The target is a DUF4262 domain-containing protein from Sphingomonadaceae.

Target sequence: MMHSDFENWLCDTVDTVGWAVLSVAPRTDSNDPEEWFSYSIGLTKTFGWPEFICFGLTTETRCHMINDAVEECRRKERAPEAGFRLSEVLNGYDTLLAEGSSIPDSYFGSAEWFARQSNIELPIKRLQLLWPDADGYFPDDNRCAEGVRLEQTPLEKA

Starting nanobody, numbered sequentially along the chain: QVQLQESGGGLVQAGGSLRVSCAASGRTLSGYTMAWFRQAPGKEREFLAAMSYSGTTDYGDSVRGRFTISRDYAKNSVDLQLDGLRPEDTAVYYCAATLLGPRFRKDYYYQYWGQGTQVTVSS

In silico complex, binder last:
């Protein structure tokens, strides 16, 4: 059985750190912010948790946010679920874990590969990590700034 | 895509004042926080000031009281008034934008950047 260098890195990282974060650049020359996202791989194997996905902002910011969200849930000893507000991810603001089942499976290609290697049942359970506008409103609120909603709305919906 | 262009840099004597401006084009900046950073040679990029789309501001400690950020939503621009300038204020001044609030001071929070404008303060 042969795995690519990436697949080996992924498995090694989950085994040693507990999870990995994969960041995906746009598939085309589109400047559409919803094509920029990051997601976790290995939370289900390591903790029995859904994977987290985050859209928009910068790659470094999304990676910090996912890692900090996982660490907050670990410290609080609570399995993450939709509706969780996390206060230690963005200083001065809450973030929000939201239901992610409507996000197409195509966003999670490497997590699906990892789940198959780990005998984890598909489809990948997932939550979207939402970040608020400057006034603290999330995308599900009519008061939320339009750009913040658009950056966190996947291009395709299940 | 948002494109940011700074202007208004130049040479000024110590104690003087200067106004740098940032014009934005392309995608609307509705909902964006606009900020100014600077970088002197051999130093890390430093946060100066930010203003949210709703007018909430934050200032870096080294410039509080001397620099003033202002924003013109009709012109899609943000300005930084630089008062009481000193030789150590010499740097390239950058405009940047993020969808996060103004209290996020690290450069990696900022999604869009201008090319910068040089400010030089002579003693």
């Amino acid at each position: 059985m042969m795995h690519s260098d990436f697949e080996n890195w992924l498995c090694d990282t989950v085994d040693t750190v507990g999870w990995a974060v994969l960041s995906v650049a746009p598939r085309t020359d589109s400047n559409d912010p919803e094509e920029w996202f990051s997601y976790s791989i290995g939370l289900t194997k390591t903790f029995g948790w859904p994977e987290f996905i985050c859209f928009g902002l910068t790659t470094e910011t999304r990676c910090h946010m996912i890692n900090d969200a996982v660490e907050e849930c670990r410290r609080k000893e609570r399995a993450p679920e939709a509706g969780f507000r996390l206060s230690e991810v963005l200083n001065g603001y809450d973030t929000l874990l939201a239901e992610g089942s409507s996000i197409p499976d195509s966003y999670f290609g490497s997590a699906e590969w990892f789940a198959r290697q780990s005998n984890i049942e598909l489809p990948i359970k997932r939550l979207q990590l939402l970040w608020p506008d400057a006034d603290g409103y999330f995308p599900d609120d009519n008061r939320c700034a339009e750009g913040v909603r658009l950056e966190q709305t996947p291009l395709e919906k299940a | 895509q948002v494109q940011l262009q700074e202007s208004g840099g130049g040479l000024v004597q110590a104690g003087g004042s200067l106004r740098v401006s940032c014009a934005a084009s392309g995608r609307t900046l509705s909902g964006y926080t606009m900020a100014w950073f600077r970088q002197a040679p051999g130093k890390e990029r430093e946060f100066l000031a930010a203003m949210s789309y709703s007018g909430t501001t934050d200032y870096g400690d080294s410039v509080r009281g001397r620099f003033t950020i202002s924003r013109d939503y009709a012109k899609n621009s943000v300005d930084l008034q630089l008062d009481g300038l000193r030789p150590e204020d010499t740097a390239v001044y950058y405009c940047a934008a993020t969808l996060l609030g103004p209290r996020f001071r690290k450069d990696y929070y900022y999604q869009y950047w201008g090319q910068g404008t040089q400010v030089t303060v002579s003693s």

However plausible they look, all structures and binding effects here are computed rather than measured.

Problem: What happens when the starting nanobody, the first parent, takes serine 52 to tyrosine in CDR2 and leucine 99 to glutamine in CDR3?

Solution: Predicted binding is much weaker, with no reliable pose. Ser52 only grazes the target's Ala134, while Leu99 lies against its Trp131, Gly147, Val148 and Glu151. A polar amide may suit that largely nonpolar patch poorly, or tyrosine may crowd Ala134.

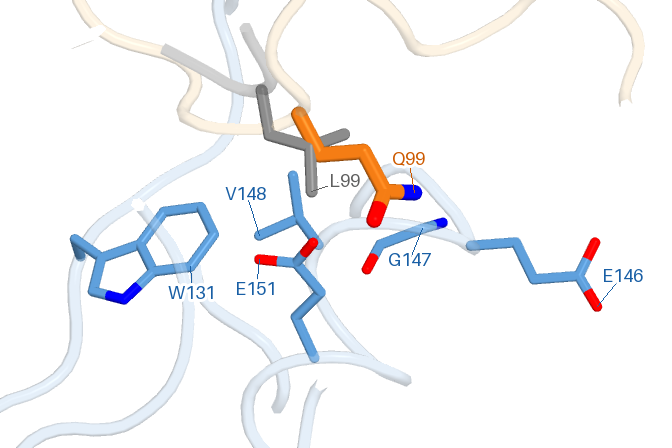
Leucine 99 to glutamine, overlaid on the parent's pose near target Trp131, Val148 and Glu151, with the old side chain gray, the new orange and target residues blue. The close-ups each come from a single predicted structure, whose polar contacts are dashed; a bond that most other predictions lack is treated as absent in the text.

Problem: How do arginine 27 to histidine in CDR1, plus tyrosine 110 to asparagine and glutamine 111 to asparagine in CDR3, affect the parent?

Solution: The modelled interface deteriorates sharply and the pose becomes uncertain. Arg27 and Tyr110 merely brush the target, but Gln111 rests on its Leu57 and hydrogen-bonds to its Glu151. The shorter asparagine may fall short, though this mutation is not isolated.

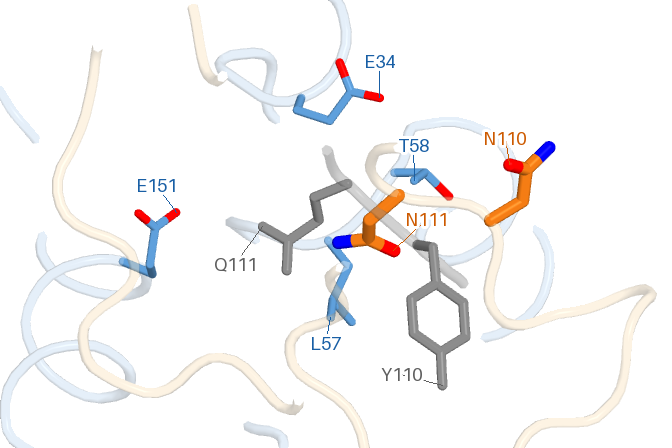
Glutamine 111 to asparagine and tyrosine 110 to asparagine, near target Leu57, Thr58 and Glu151.

Problem: What follows from tyrosine 32 to aspartate in CDR1 with phenylalanine 104 to tyrosine in CDR3?

Solution: This design is expected to be a far weaker binder, and it finds no dependable pose. Tyr32 skims the target's Glu151, which could repel an aspartate. Phe104 sits against target Leu90 and Tyr93, where an added hydroxyl may fit badly.

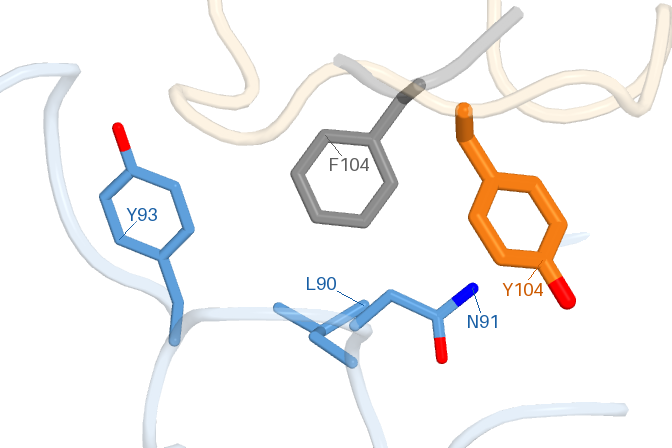
Phenylalanine 104 to tyrosine, beside target Leu90, Asn91 and Tyr93.

Problem: What about tyrosine 53 to leucine in CDR2, with phenylalanine 104 to leucine and tyrosine 109 to lysine in CDR3?

Solution: The modelled interaction gets much weaker, leaving no trustworthy pose. Leucine cannot make Tyr53's hydrogen bonds to target Asp133 and Asp135. The rings contacting target Leu90 and Tyr93 (Phe104) and Thr61 (Tyr109) also go, so any of the three could be responsible.

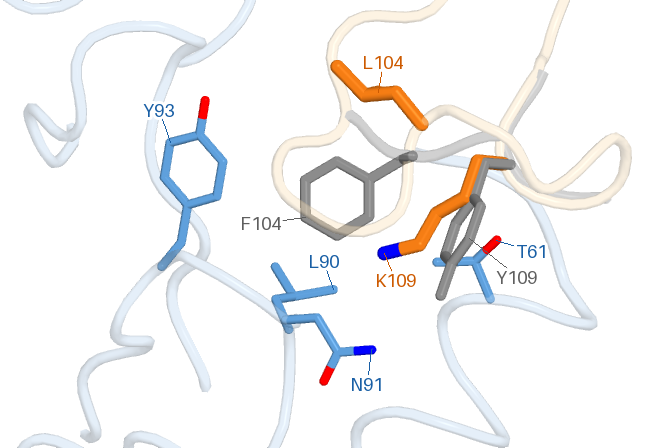
Tyrosine 109 to lysine and phenylalanine 104 to leucine, overlaid on the parent's pose near target Thr61, Leu90 and Tyr93.

Problem: How does the parent respond to arginine 27 to glutamine with leucine 99 to tyrosine?

Solution: Predicted binding is essentially unchanged, so the parent stays. Gln27 gives up a faint contact with target Pro33, and Tyr99 covers the same four target residues as leucine. That patch seems to accept a larger side chain with a broad nonpolar face.

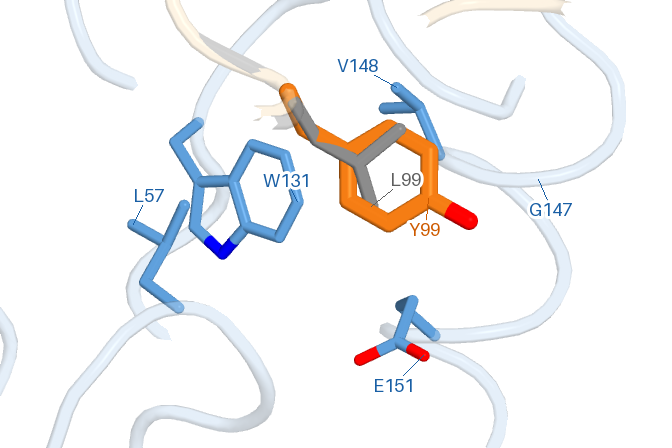
Leucine 99 to tyrosine, among target Trp131, Gly147, Val148 and Glu151.

Problem: What does leucine 100 to glutamine, in CDR3, do alone?

Solution: The modelled interface deteriorates greatly, and the nanobody cannot be placed reliably. Leu100 nestles against Leu57 in a target loop. Putting an amide into this hydrocarbon contact probably costs favorable burial.

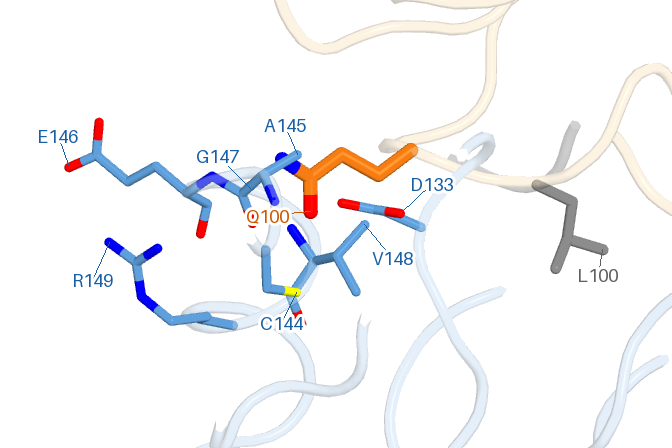
Leucine 100 to glutamine, overlaid on the parent's pose, with target Asp133 and Cys144 through Arg149.

Problem: What comes of serine 52 to valine with tyrosine 112 to phenylalanine in CDR3?

Solution: The design is expected to be a stronger binder and becomes the parent. Val52 grazes target Ala134 just as serine does, and neither ring at 112 holds a lasting target contact. The contacts do not explain the gain.

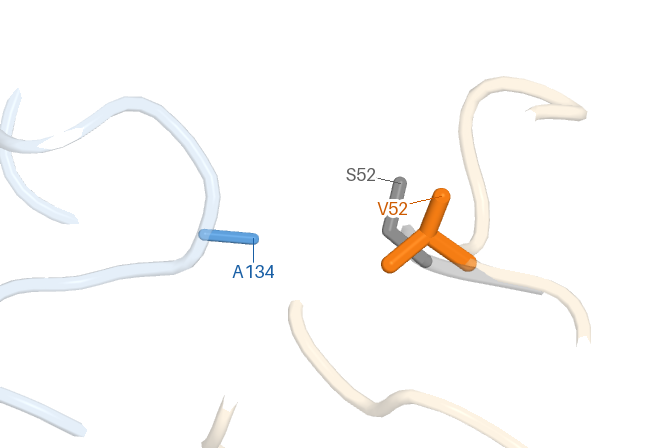
Serine 52 to valine, next to target Ala134.

Problem: What is the effect of phenylalanine 104 to tyrosine by itself?

Solution: Predicted binding is far weaker, without a settled pose. One hydroxyl is the only difference, so this mutation could also account for the earlier result with Asp32. The site at target Leu90 and Tyr93 may lack room or a hydrogen-bond partner at the ring's tip.

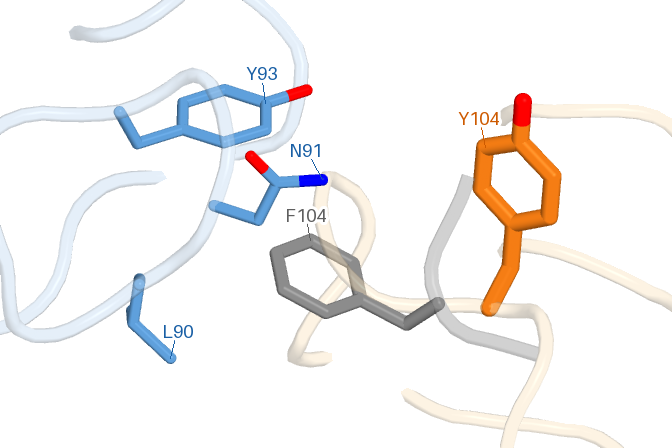
Phenylalanine 104 to tyrosine, overlaid on the parent's pose beside target Leu90, Asn91 and Tyr93.

Problem: How does tyrosine 32 to aspartate fare with tyrosine 108 to aspartate in CDR3?

Solution: The modelled interaction gets far weaker and yields no convincing pose. Tyr108 lies against Glu60 and His64 on a target helix, while its backbone hydrogen-bonds to target Thr58 and Thr61. The mutations remove two rings and place negative charges near Glu60 and Glu151, so repulsion is a plausible cause.

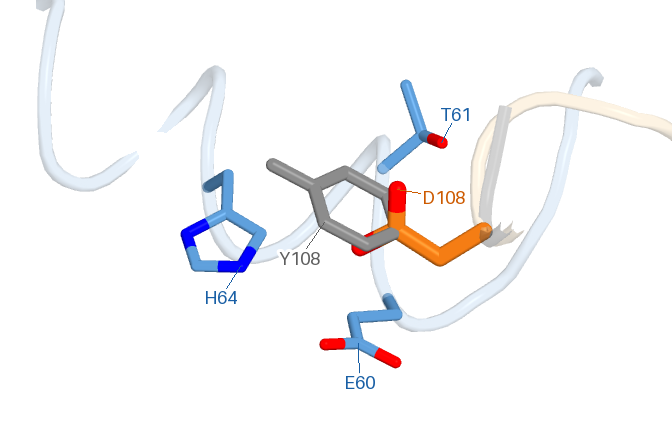
Tyrosine 108 to aspartate, overlaid on the parent's pose near target Glu60, Thr61 and His64.

Problem: What results from phenylalanine 104 to asparagine, tyrosine 108 to phenylalanine and glutamine 111 to lysine?

Solution: The modelled interface improves, and all three carry forward. Asn104 keeps target Leu90, leaves Tyr93 and hydrogen-bonds to the backbone of Asn91. Phe108 retains tyrosine's contacts and adds packing against target Thr61. Lys111 shifts from target Leu57 to Thr58 and turns the hydrogen bond with Glu151 into a salt bridge.

Nearby, the nanobody's Leu100 gains target Leu90 and Trp131, and its Pro102 meets target Tyr93. CDR3 appears to settle more closely, but no single mutation can be credited.

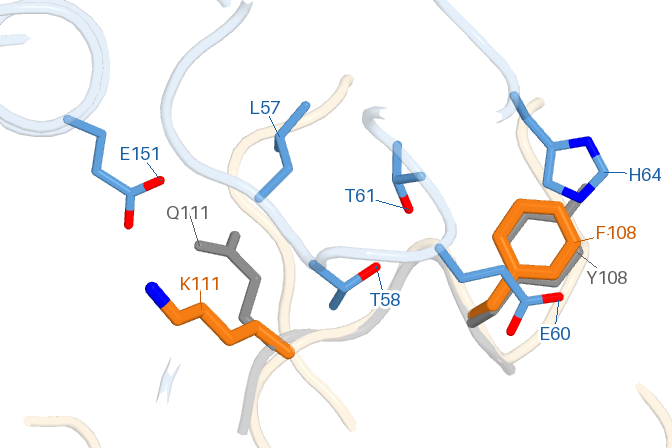
Tyrosine 108 to phenylalanine and glutamine 111 to lysine, near target Thr58, Glu60, Thr61, His64 and Glu151.

Problem: How does tyrosine 109 to arginine change things?

Solution: This is expected to be a much weaker binder, with its placement unresolved. Tyr109 leans on target Thr61, which offers no countercharge to arginine. A long, positive side chain may be unsuitable here, consistent with the earlier design containing Lys109.

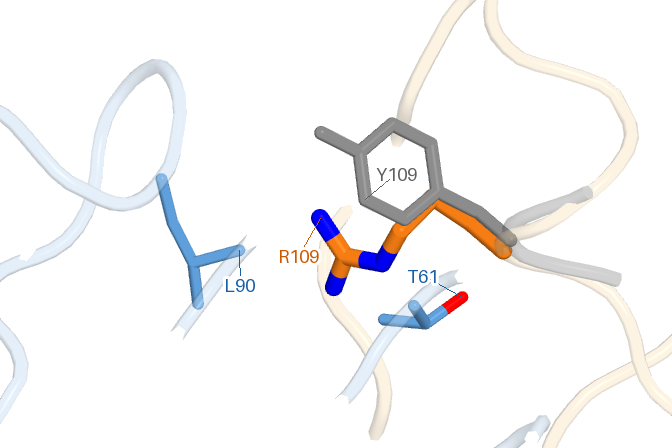
Tyrosine 109 to arginine, overlaid on the parent's pose near target Thr61 and Leu90.

Problem: What happens with glycine 31 to aspartate in CDR1, leucine 99 to methionine and tyrosine 109 to asparagine?

Solution: Predicted binding is stronger, making this the parent. Where Gly31 only brushes target Ala145, Asp31 hydrogen-bonds to the backbone of target Gly147. Flexible, nonpolar Met99 preserves leucine's contacts, and Asn109 trades packing against target Thr61 for a hydrogen bond to it. The new bonds may supply the gain, although the mutations are not separated.

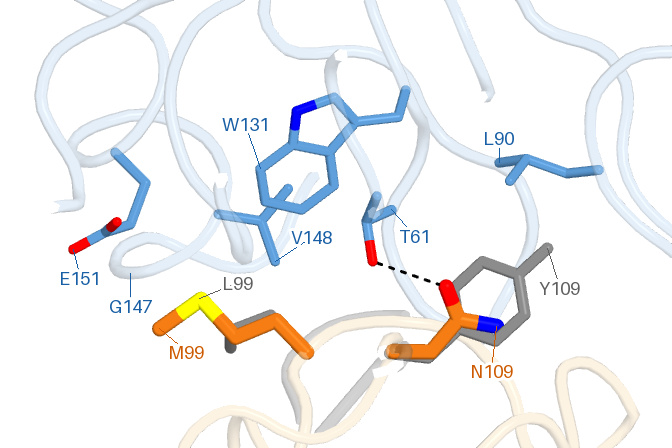
Leucine 99 to methionine and tyrosine 109 to asparagine, with target Thr61, Trp131, Val148 and Glu151.

Problem: What does valine 52 to threonine do?

Solution: The modelled interaction gets stronger, and Thr52 carries forward. In this parent Val52 sits against target Ala134, and the similarly shaped threonine does too. Elsewhere, the nanobody's Lys111 gains a salt bridge to target Asp32. The benefit may therefore be indirect, since the local contact does not explain it.

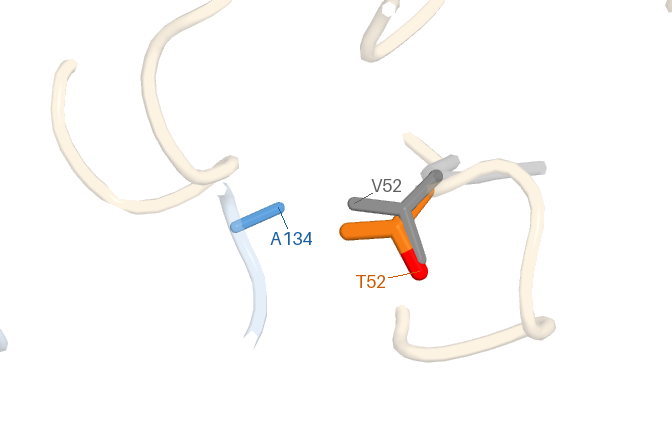
Valine 52 to threonine, beside target Ala134.

Problem: What follows from serine 54 to phenylalanine in CDR2, asparagine 104 to arginine and tyrosine 110 to threonine?

Solution: The modelled interface deteriorates severely, and no credible pose emerges. Ser54 and Tyr110 make only glancing contacts with target Asp135 and Thr58, respectively. Arginine may be too long to reproduce Asn104's bond to the target's Asn91 backbone, though the other mutations could contribute.

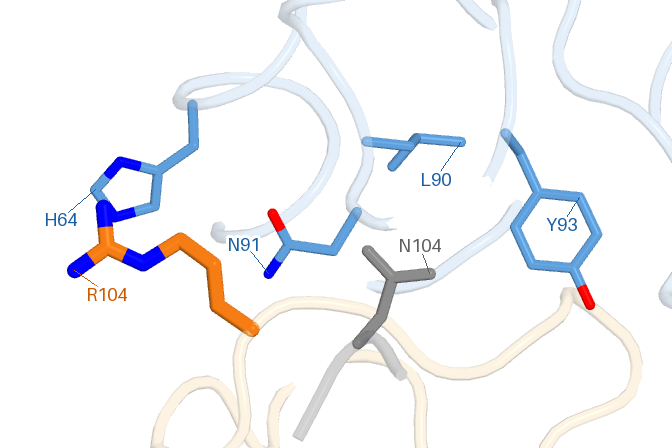
Asparagine 104 to arginine, overlaid on the parent's pose near target Leu90, Asn91 and Tyr93.

Problem: How does the parent take aspartate 31 to leucine, asparagine 104 to phenylalanine and asparagine 109 to tyrosine?

Solution: Predicted binding is much weaker, with the pose in doubt. The mutations replace three side chains that hydrogen-bond to target Gly147, Asn91 and Thr61. Phe104 and Tyr109 both serve in earlier parents, so either Leu31 is disruptive or those rings no longer suit the remodelled CDR3.

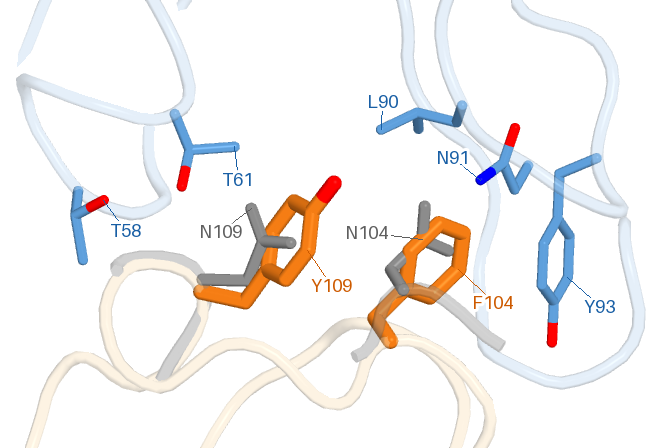
Asparagine 104 to phenylalanine and asparagine 109 to tyrosine, near target Thr61, Leu90, Asn91 and Tyr93.

Problem: What is the effect of leucine 100 to phenylalanine?

Solution: The modelled interaction gets far weaker and lacks a reliable pose. Leu100 fits against target Leu57 and Leu90. With glutamine also unfavorable, this site seems to need leucine's shape as well as its hydrophobicity.

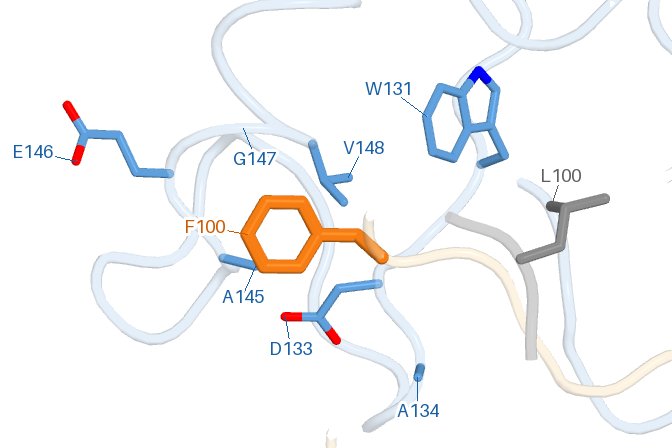
Leucine 100 to phenylalanine, overlaid on the parent's pose, with target Trp131, Ala134 and Ala145 through Val148.

The best design overall is the parent that introduces Thr52. It has a confidently modelled interface and is expected to be a far stronger binder than the starting nanobody.

Final sequence: QVQLQESGGGLVQAGGSLRVSCAASGRTLSDYTMAWFRQAPGKEREFLAAMTYSGTTDYGDSVRGRFTISRDYAKNSVDLQLDGLRPEDTAVYYCAATMLGPRNRKDFNYKFWGQGTQVTVSS

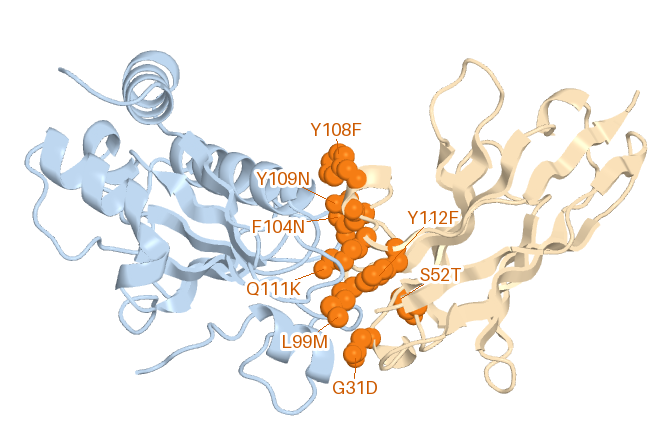
The final complex, with the target pale blue, the nanobody pale orange and side chains that differ from the start as orange spheres.

The predictions favor an interface carried mainly by CDR3. It needs a nonpolar surface at 99, such as methionine, for target Trp131 and Val148, and leucine at 100 for target Leu57 and Leu90. Phenylalanine at 108 suits the target helix bearing Glu60, Thr61 and His64, and lysine at 111 supplies a charge for target Asp32.

Short polar side chains are favored around these contacts: Asp31 for the target's Gly147 backbone, Asn104 for its Asn91 backbone, Asn109 for its Thr61 and Thr52 beside its Ala134. Apart from Leu100 and Thr52, these choices arrive in groups, so their individual worth is uncertain.

The predictions argue most clearly against glutamine or phenylalanine at 100, tyrosine at 104 and arginine at 109. On combined mutations only, they also discourage aspartate at 32 or 108, close to the target's glutamates.